Binder design against a Desulfacinum response regulator receiver domain

The target was a response regulator receiver domain-containing protein from Desulfacinum: MRWIYVVDDSPLFVNRVREVVDEFPDAALLGMSNNLKDAWMEIREWKPDIVVVDLQLGEESGLVLLHRIKKELPDMRVIMTTGSLFPQYRKQCLQAGADGFVSKGGDPAQELVQALRACMKG

The starting design was a 63-residue minibinder: MSEVERIKRELRRAAENAKDRRDWYRRAKKIFYRARERAESGDPEYREAFRQARELIRELSPQ

Computed backbone of the complex, before any changes:
Amino acid sequence: MRWIYVVDDSPLFVNRVREVVDEFPDAALLGMSNNLKDAWMEIREWKPDIVVVDLQLGEESGLVLLHRIKKELPDMRVIMTTGSLFPQYRKQCLQAGADGFVSKGGDPAQELVQALRACMKG
Amino acid sequence: MSEVERIKRELRRAAENAKDRRDWYRRAKKIFYRARERAESGDPEYREAFRQARELIRELSPQ
């Protein structure tokens, strides 16, 4: 069983992630939060295998969480998501150590399936 | 019987009755999501049962 945690302030996208995770027989949605403070607390307590993190959480940047996870919990996989159309964000996230990247503007369900499959190889 | 003991018994029975790996995960996820729902109240007993459920699922899962 792989445990997945979602950090996103869009209820519609969180529900999309839940629907994608439900297609994986050996994955389960461990929890969700809409801000970095609660996310960091829950991630440290529950130690999910994969975290799906929105690049923009209101006024906060998901890159802060990515950096912190890679420093303190290096075995944890991080998939970054964004609604932005600027292609430099993919490069920025991957250079920061993200294990996957999903654009909300394209086909986010298909991209999320692919990113999750890649993280679950192992 | 405590919530922790009840959840562990349910998971062990699910592992014993599962026909294959996919059936195990289906049964385990059903028990897990019920435990998560109960833990959302913040009650320490339900949160501990949720923690124990996750750990036992890890132990009972095929490699």

All structures and binding effects here were predicted by evaluating modelled interfaces, and none was measured.

Trial 1 applied K29V+Y33F+R51L+R54W to the starting design, the first parent (the running best), and came out far behind in the prediction. In the parent, binder K29 had hydrogen-bonded to the backbone of target F24 and A27, and binder Y33 to that of target L29. Binder R51 had formed a salt bridge with target E45, while binder R54 had reached the backbone of target W46 and K47. The swaps stripped or reshaped all these polar groups, and the variant could not be placed reliably on the target. Lost hydrogen bonding was a plausible cause, though no single swap could be blamed.

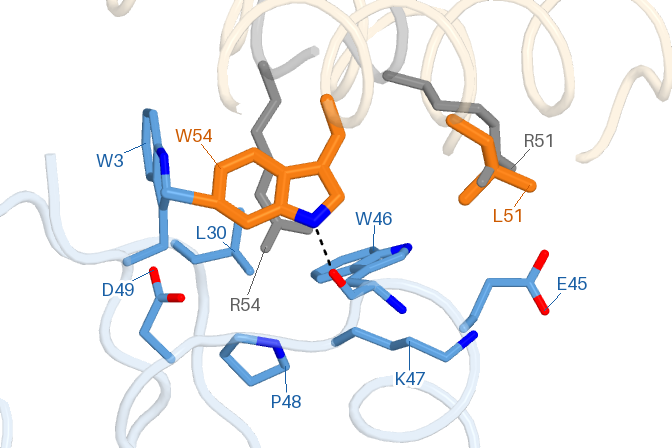
Binder swaps R54W and R51L near target W3, L30, E45, W46 and K47, with old side chains in gray, new ones in orange and target residues in blue. Throughout, dashed lines are the polar contacts of just the one model drawn; the text goes by what most predictions agree on, which may be fewer bonds.

Trial 2, Y25F, left the predicted stability about the same. Tyrosine 25, on the binder's second helix, had rested against target M1, P25 and D26, and phenylalanine touched the same residues. The ring therefore seemed to supply the useful contact, with little help from the hydroxyl. The parent kept its tyrosine.

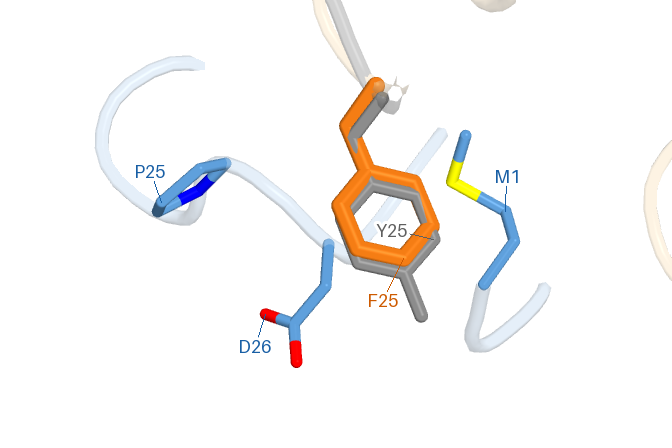
Binder swap Y25F beside target M1, P25 and D26.

In trial 3, K29P+R47K+F50A+I57A was predicted to destabilize the complex severely. On the binder's third helix, F50 had covered target L30 and W46, I57 had met target M1 and W3, and R47 had paired with target E45. Alanine offers little to such hydrophobic surfaces. Proline at binder position 29 also removed the amine that had bonded to the target backbone, and may have bent the second helix. With no dependable bound structure, these possible costs could not be separated.

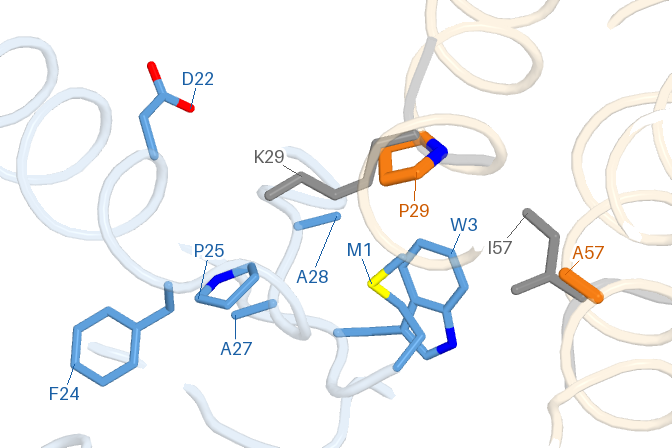
Binder swaps K29P and I57A, overlaid on the parent's pose, near target M1, W3, F24 and A27.

Trial 4 combined K29H+F32L+R47K+R51E and fell a long way behind the parent in the prediction, with its binding geometry unresolved. Binder F32 had lain across target W3, A28 and L30, a patch that the smaller leucine might cover less well. Histidine lacks the reach of the lysine that had bonded to the target backbone. R51E also put a negative charge where the binder had paired with target E45, so repulsion may have added to the damage.

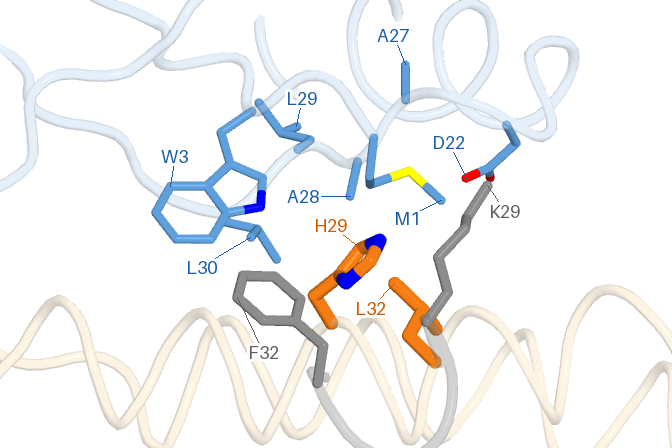
Binder swaps K29H and F32L near target M1, W3, A27, A28 and L30.

Trial 5, R47M+R51G+R54K+I57V, was also predicted to be strongly destabilizing. All the swaps lay on the binder's third helix, and together they removed both arginines that had formed salt bridges with target E45. Glycine additionally gave up the contact of binder R51 with target W46 and tends to loosen a helix, while valine shortened the side chain facing target M1 and W3. The modelling did not settle on a complex, so these remained joint suspects.

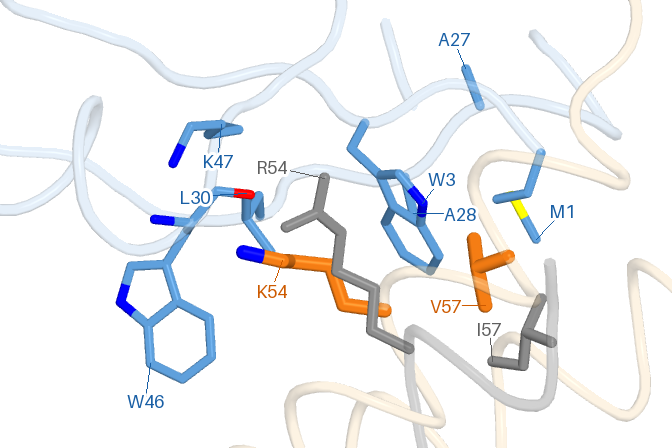
Binder swaps R54K and I57V, superimposed on the parent's pose, near target M1, W3, L30, W46 and K47.

Trial 6 tested Y33V alone, which came out behind in the prediction. Binder Y33 had leaned against target A28 and L29 and hydrogen-bonded to the backbone of the latter. Valine is much shorter, has no side-chain donor and is less comfortable in a helix. The variant's placement was uncertain, but the result suggested that this stretch of target strand benefited from the tyrosine's reach, its hydroxyl or both.

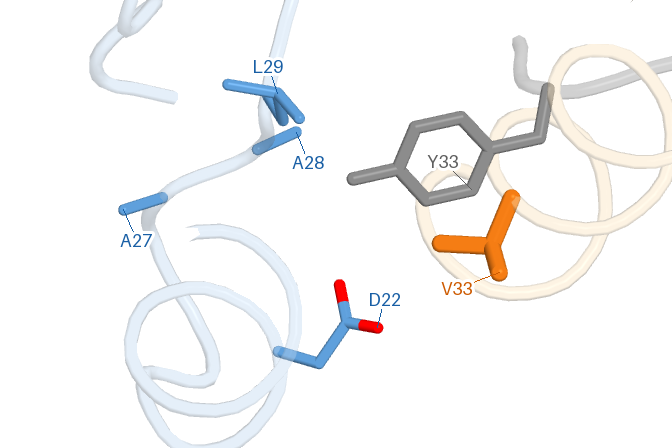
Binder swap Y33V beside target A27, A28 and L29.

For trial 7, K29F+R36K+R47P+R51A, the prediction was a large loss of stability. Binder R36 had only grazed target L29, L30 and G31, so its replacement had little contact to lose. The other swaps removed the backbone hydrogen bonds made by binder K29 and the salt bridges to target E45, and introduced a proline into the third helix. Any of these could have contributed to the lack of a well-defined complex.

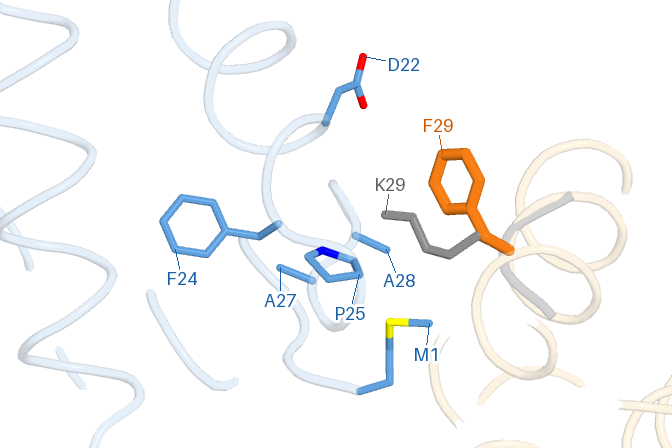
Binder swap K29F, laid onto the parent's pose, near target M1, F24, P25 and A27.

Trial 8, the single swap R47W, was predicted to destabilize the complex. Binder R47 had formed a salt bridge with target E45, which a neutral indole cannot do. No reliable arrangement emerged to show whether tryptophan found anything in return. The likely reading was that a flexible, positively charged side chain suited this acidic spot better than a bulky aromatic one.

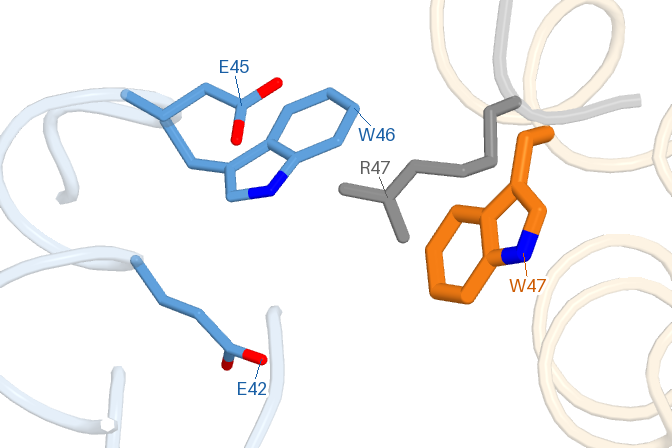
Binder swap R47W near target E42, E45 and W46.

Trial 9, F32M, came out roughly level with the parent in the prediction. Methionine kept the contact with target W3 but lost those that phenylalanine had made with target A28 and L30. Elsewhere, binder A39 and R47 gained contact with target W46, and binder F50 with target W3. In exchange, binder R51 left target W46, binder R54 left target L30, and binder I57 left target W3. The interface appeared to accommodate a flexible hydrophobic residue by rearranging, with no net benefit, and the swap was not kept.

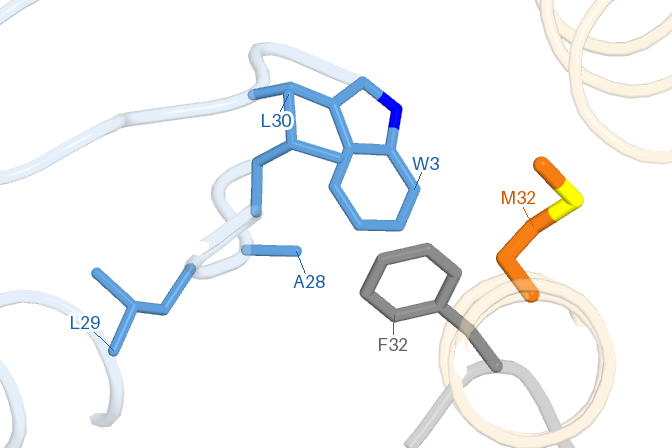
Binder swap F32M beside target W3, A28 and L30.

With R36W+F50I+R51N+R54D, trial 10 landed far behind in the prediction and yielded no trustworthy binding mode. Isoleucine replaced the binder ring that had covered target L30 and W46, asparagine could not form a salt bridge with target E45, and tryptophan added bulk at a marginal contact. Aspartate at binder position 54 placed a short, charged group by the hydrophobic target W3 and L30, and could not donate hydrogen bonds to backbone carbonyls as arginine can. That looked like a poor match, although it was never tested alone.

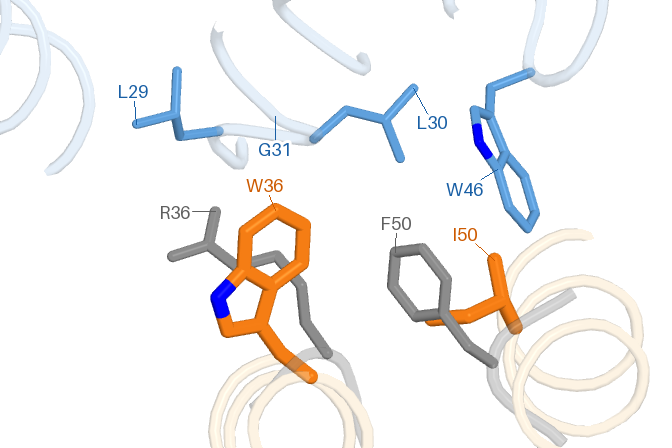
Binder swaps R36W and F50I, overlaid on the parent's pose, near target L29, L30, G31 and W46.

Trial 11 made only F32R and was predicted to destabilize the complex heavily. The variant could not be positioned with any certainty. Where binder F32 had covered target W3, A28 and L30, arginine would bring a charge into largely nonpolar surroundings. Since methionine had been tolerated here, the position seemed to need hydrophobic character more than an aromatic ring as such.

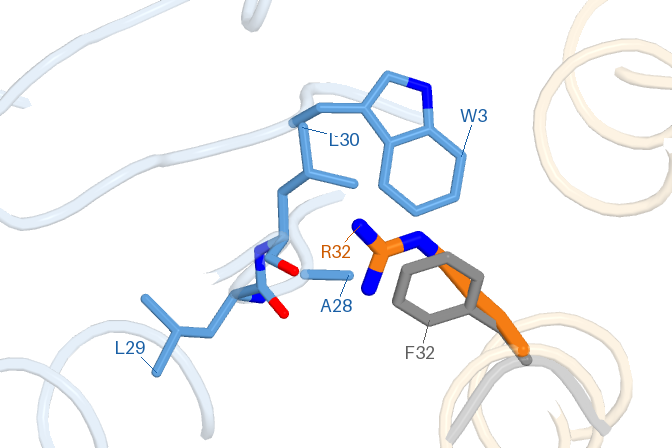
Binder swap F32R, superimposed on the parent's pose, beside target W3, A28 and L30.

Trial 12, R54L, came out far ahead in the prediction. Binder R54 had touched target W3 and L30 while hydrogen-bonding to the backbone of target W46 and K47. Leucine kept the nonpolar contacts and added one with target W46. The backbone hydrogen bonds passed to binder R58, one helical turn along, while binder F32 lost contact with target A28 and binder F50 with target L30.

The gain probably came from this division of labor: leucine filled a hydrophobic patch without burying a charge, and a neighboring arginine satisfied the backbone. Tryptophan, lysine and aspartate had appeared at position 54 only among other swaps, so they could not be compared directly with leucine. The R54L design became the parent.

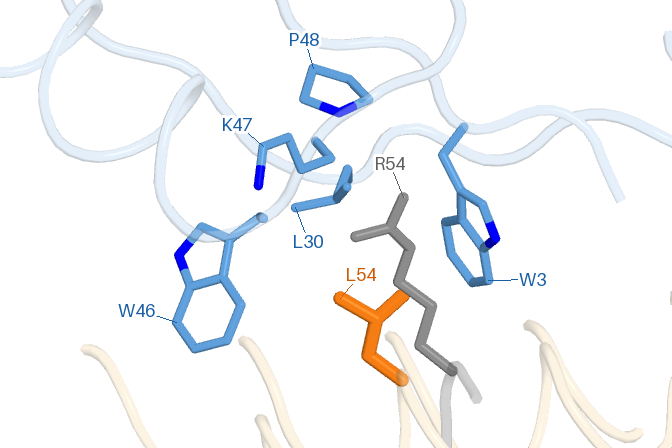
Binder swap R54L among target W3, L30, W46, K47 and P48.

Trial 13, R21K, made no appreciable difference to the predicted stability. Neither arginine nor lysine at this position on the binder's second helix had a persistent contact with the target. A neutral result fitted an exchange that preserved charge away from the interface, and the parent stayed as it was.

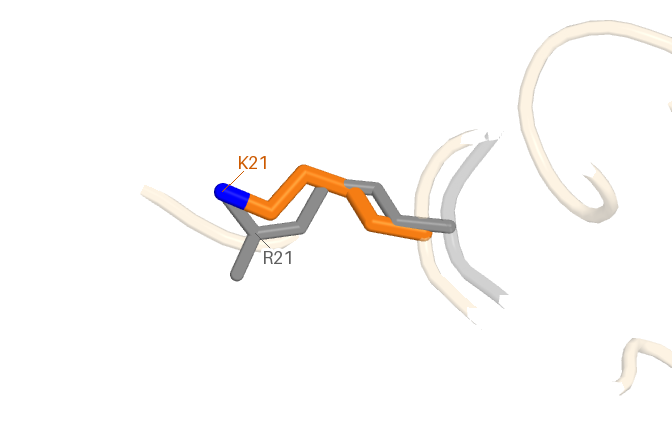
Binder swap R21K, with no target residue close enough to be drawn.

In trial 14, K29F+F32L+F50M+R58L trailed the parent by a wide margin in the prediction. Binder K29 had bonded to the backbone of target F24 and A27, and binder R58 to that of target W46 and K47. Neither replacement could do so. The binder also lost the F32 ring against target W3 and L30 and the F50 ring against target W46. The bound arrangement became unclear, and the combined result suggested that nonpolar side chains were no general substitute for the hydrogen-bond donors around the patch.

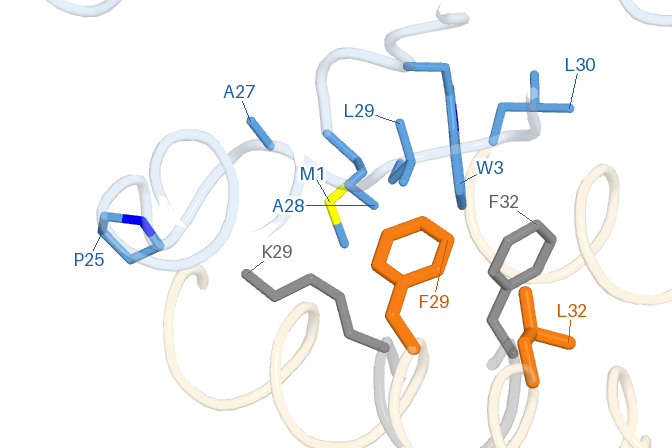
Binder swaps K29F and F32L, laid onto the parent's pose, near target M1, W3, A27, A28 and L30.

Trial 15, K8R+K19G+A35V+P62K, was predicted to stabilize the complex. The swaps lay in the binder's first helix, the following loop, the second helix and the end of the third, respectively. None of these positions touched the target consistently before or after, so the contacts did not explain the gain. Glycine may have eased the turn, or removing proline may have steadied the helix end, but no swap was isolated. All four were carried forward with R54L in the new parent.

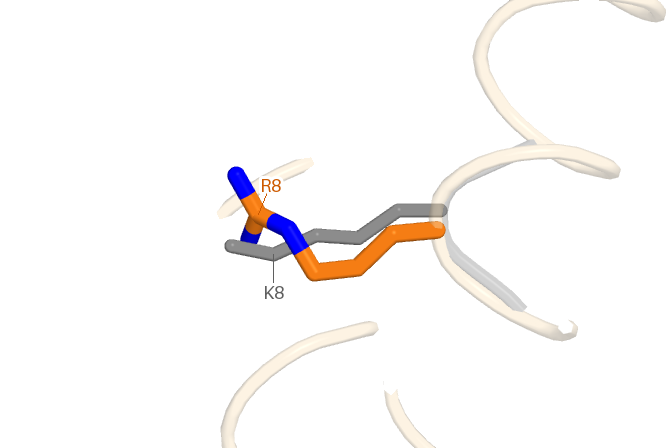
Binder swap K8R, which has no target residue near enough to show.

Trial 16 introduced R9E+R22P+E40K+Q52A and came out about even in the prediction. Only binder R22 had been in steady contact with the target, at P25, and proline gave that contact up. It therefore seemed dispensable, unless the other swaps compensated. Position 22 lies near the start of the second helix, where proline is more easily tolerated than in the middle. The swaps were not adopted.

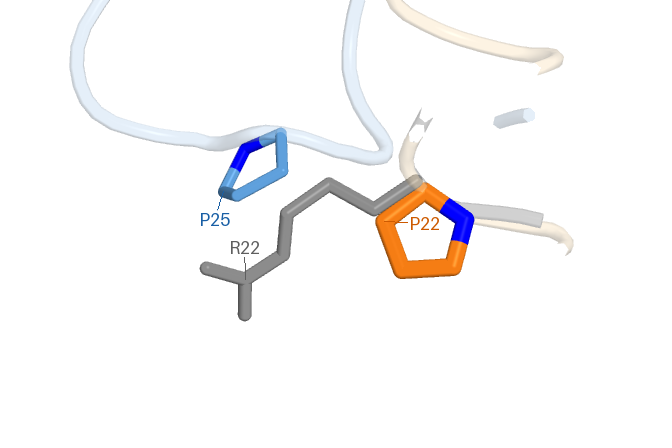
Binder swap R22P beside target P25.

Trial 17, R22E+F32M+F50Y+R58Y, was predicted to destabilize the complex greatly and gave no convincing bound model. Binder R58 had lain against target W3 and bonded to the backbone of target W46 and K47, an arrangement that the rigid tyrosine might not reproduce. F50Y added a hydroxyl by target L30 and W46, and R22E reversed a charge next to target P25. F32M had been neutral in the starting design, but might have behaved differently beside binder L54. The loss could only be assigned to the set.

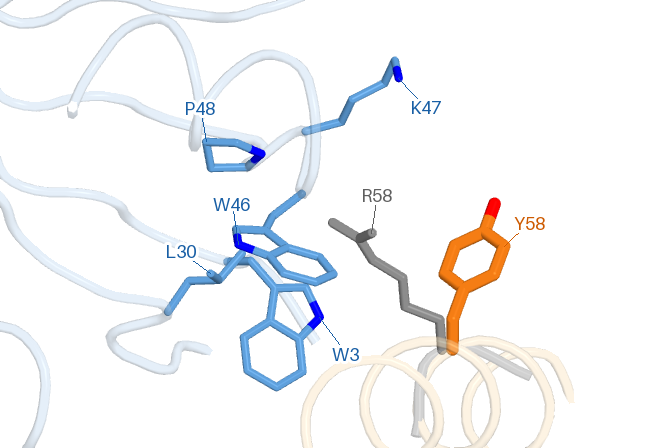
Binder swap R58Y, overlaid on the parent's pose, near target W3, L30, W46 and K47.

The best design overall was that of trial 15, carrying K8R+K19G+A35V+R54L+P62K. It came out far ahead of the start in the prediction, with a confidently modelled interface.

Its sequence was: MSEVERIRRELRRAAENAGDRRDWYRRAKKIFYRVRERAESGDPEYREAFRQALELIRELSKQ

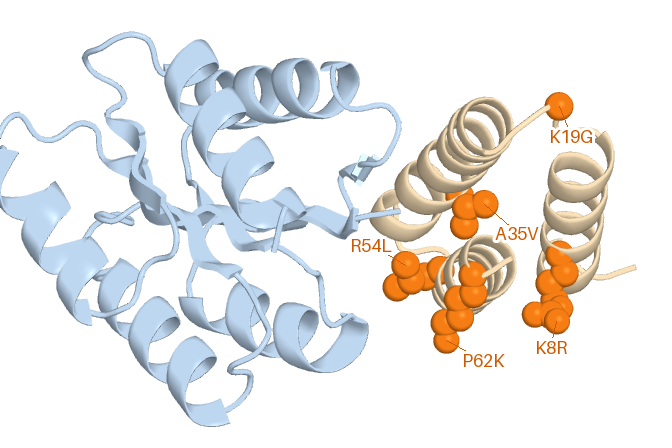
The whole final complex, with the target in pale blue, the binder in pale orange and the side chains that differ from the start as orange spheres.

The predictions favored a binder whose second and third helices covered target W3, L30 and W46 with hydrophobic side chains. Binder F32, F50, L54 and I57 did this in the final model. Leucine at position 54 gave the clearest predicted gain, and position 32 tolerated methionine in the starting design but not arginine. At binder position 25, either tyrosine or phenylalanine served against target M1, P25 and D26.

Around that center, the predictions favored long side chains able to donate hydrogen bonds to the target backbone. Binder K29 reached target F24, P25 and A27, binder Y33 and R36 reached target L29, and binder R58 reached target W46 and K47. Binder R47 supplied the positive partner for target E45, while binder R51 ended up against target W46 without its salt bridge. Among these positions, only 33 and 47 were tested singly, so the case for the others rested on modelled contacts and combined swaps.

The changes to avoid, according to the predictions, were a charge at binder position 32, a small side chain such as valine at 33, and a bulky neutral one such as tryptophan at 47. Replacing several interface residues at once was also unfavorable every time it was tried.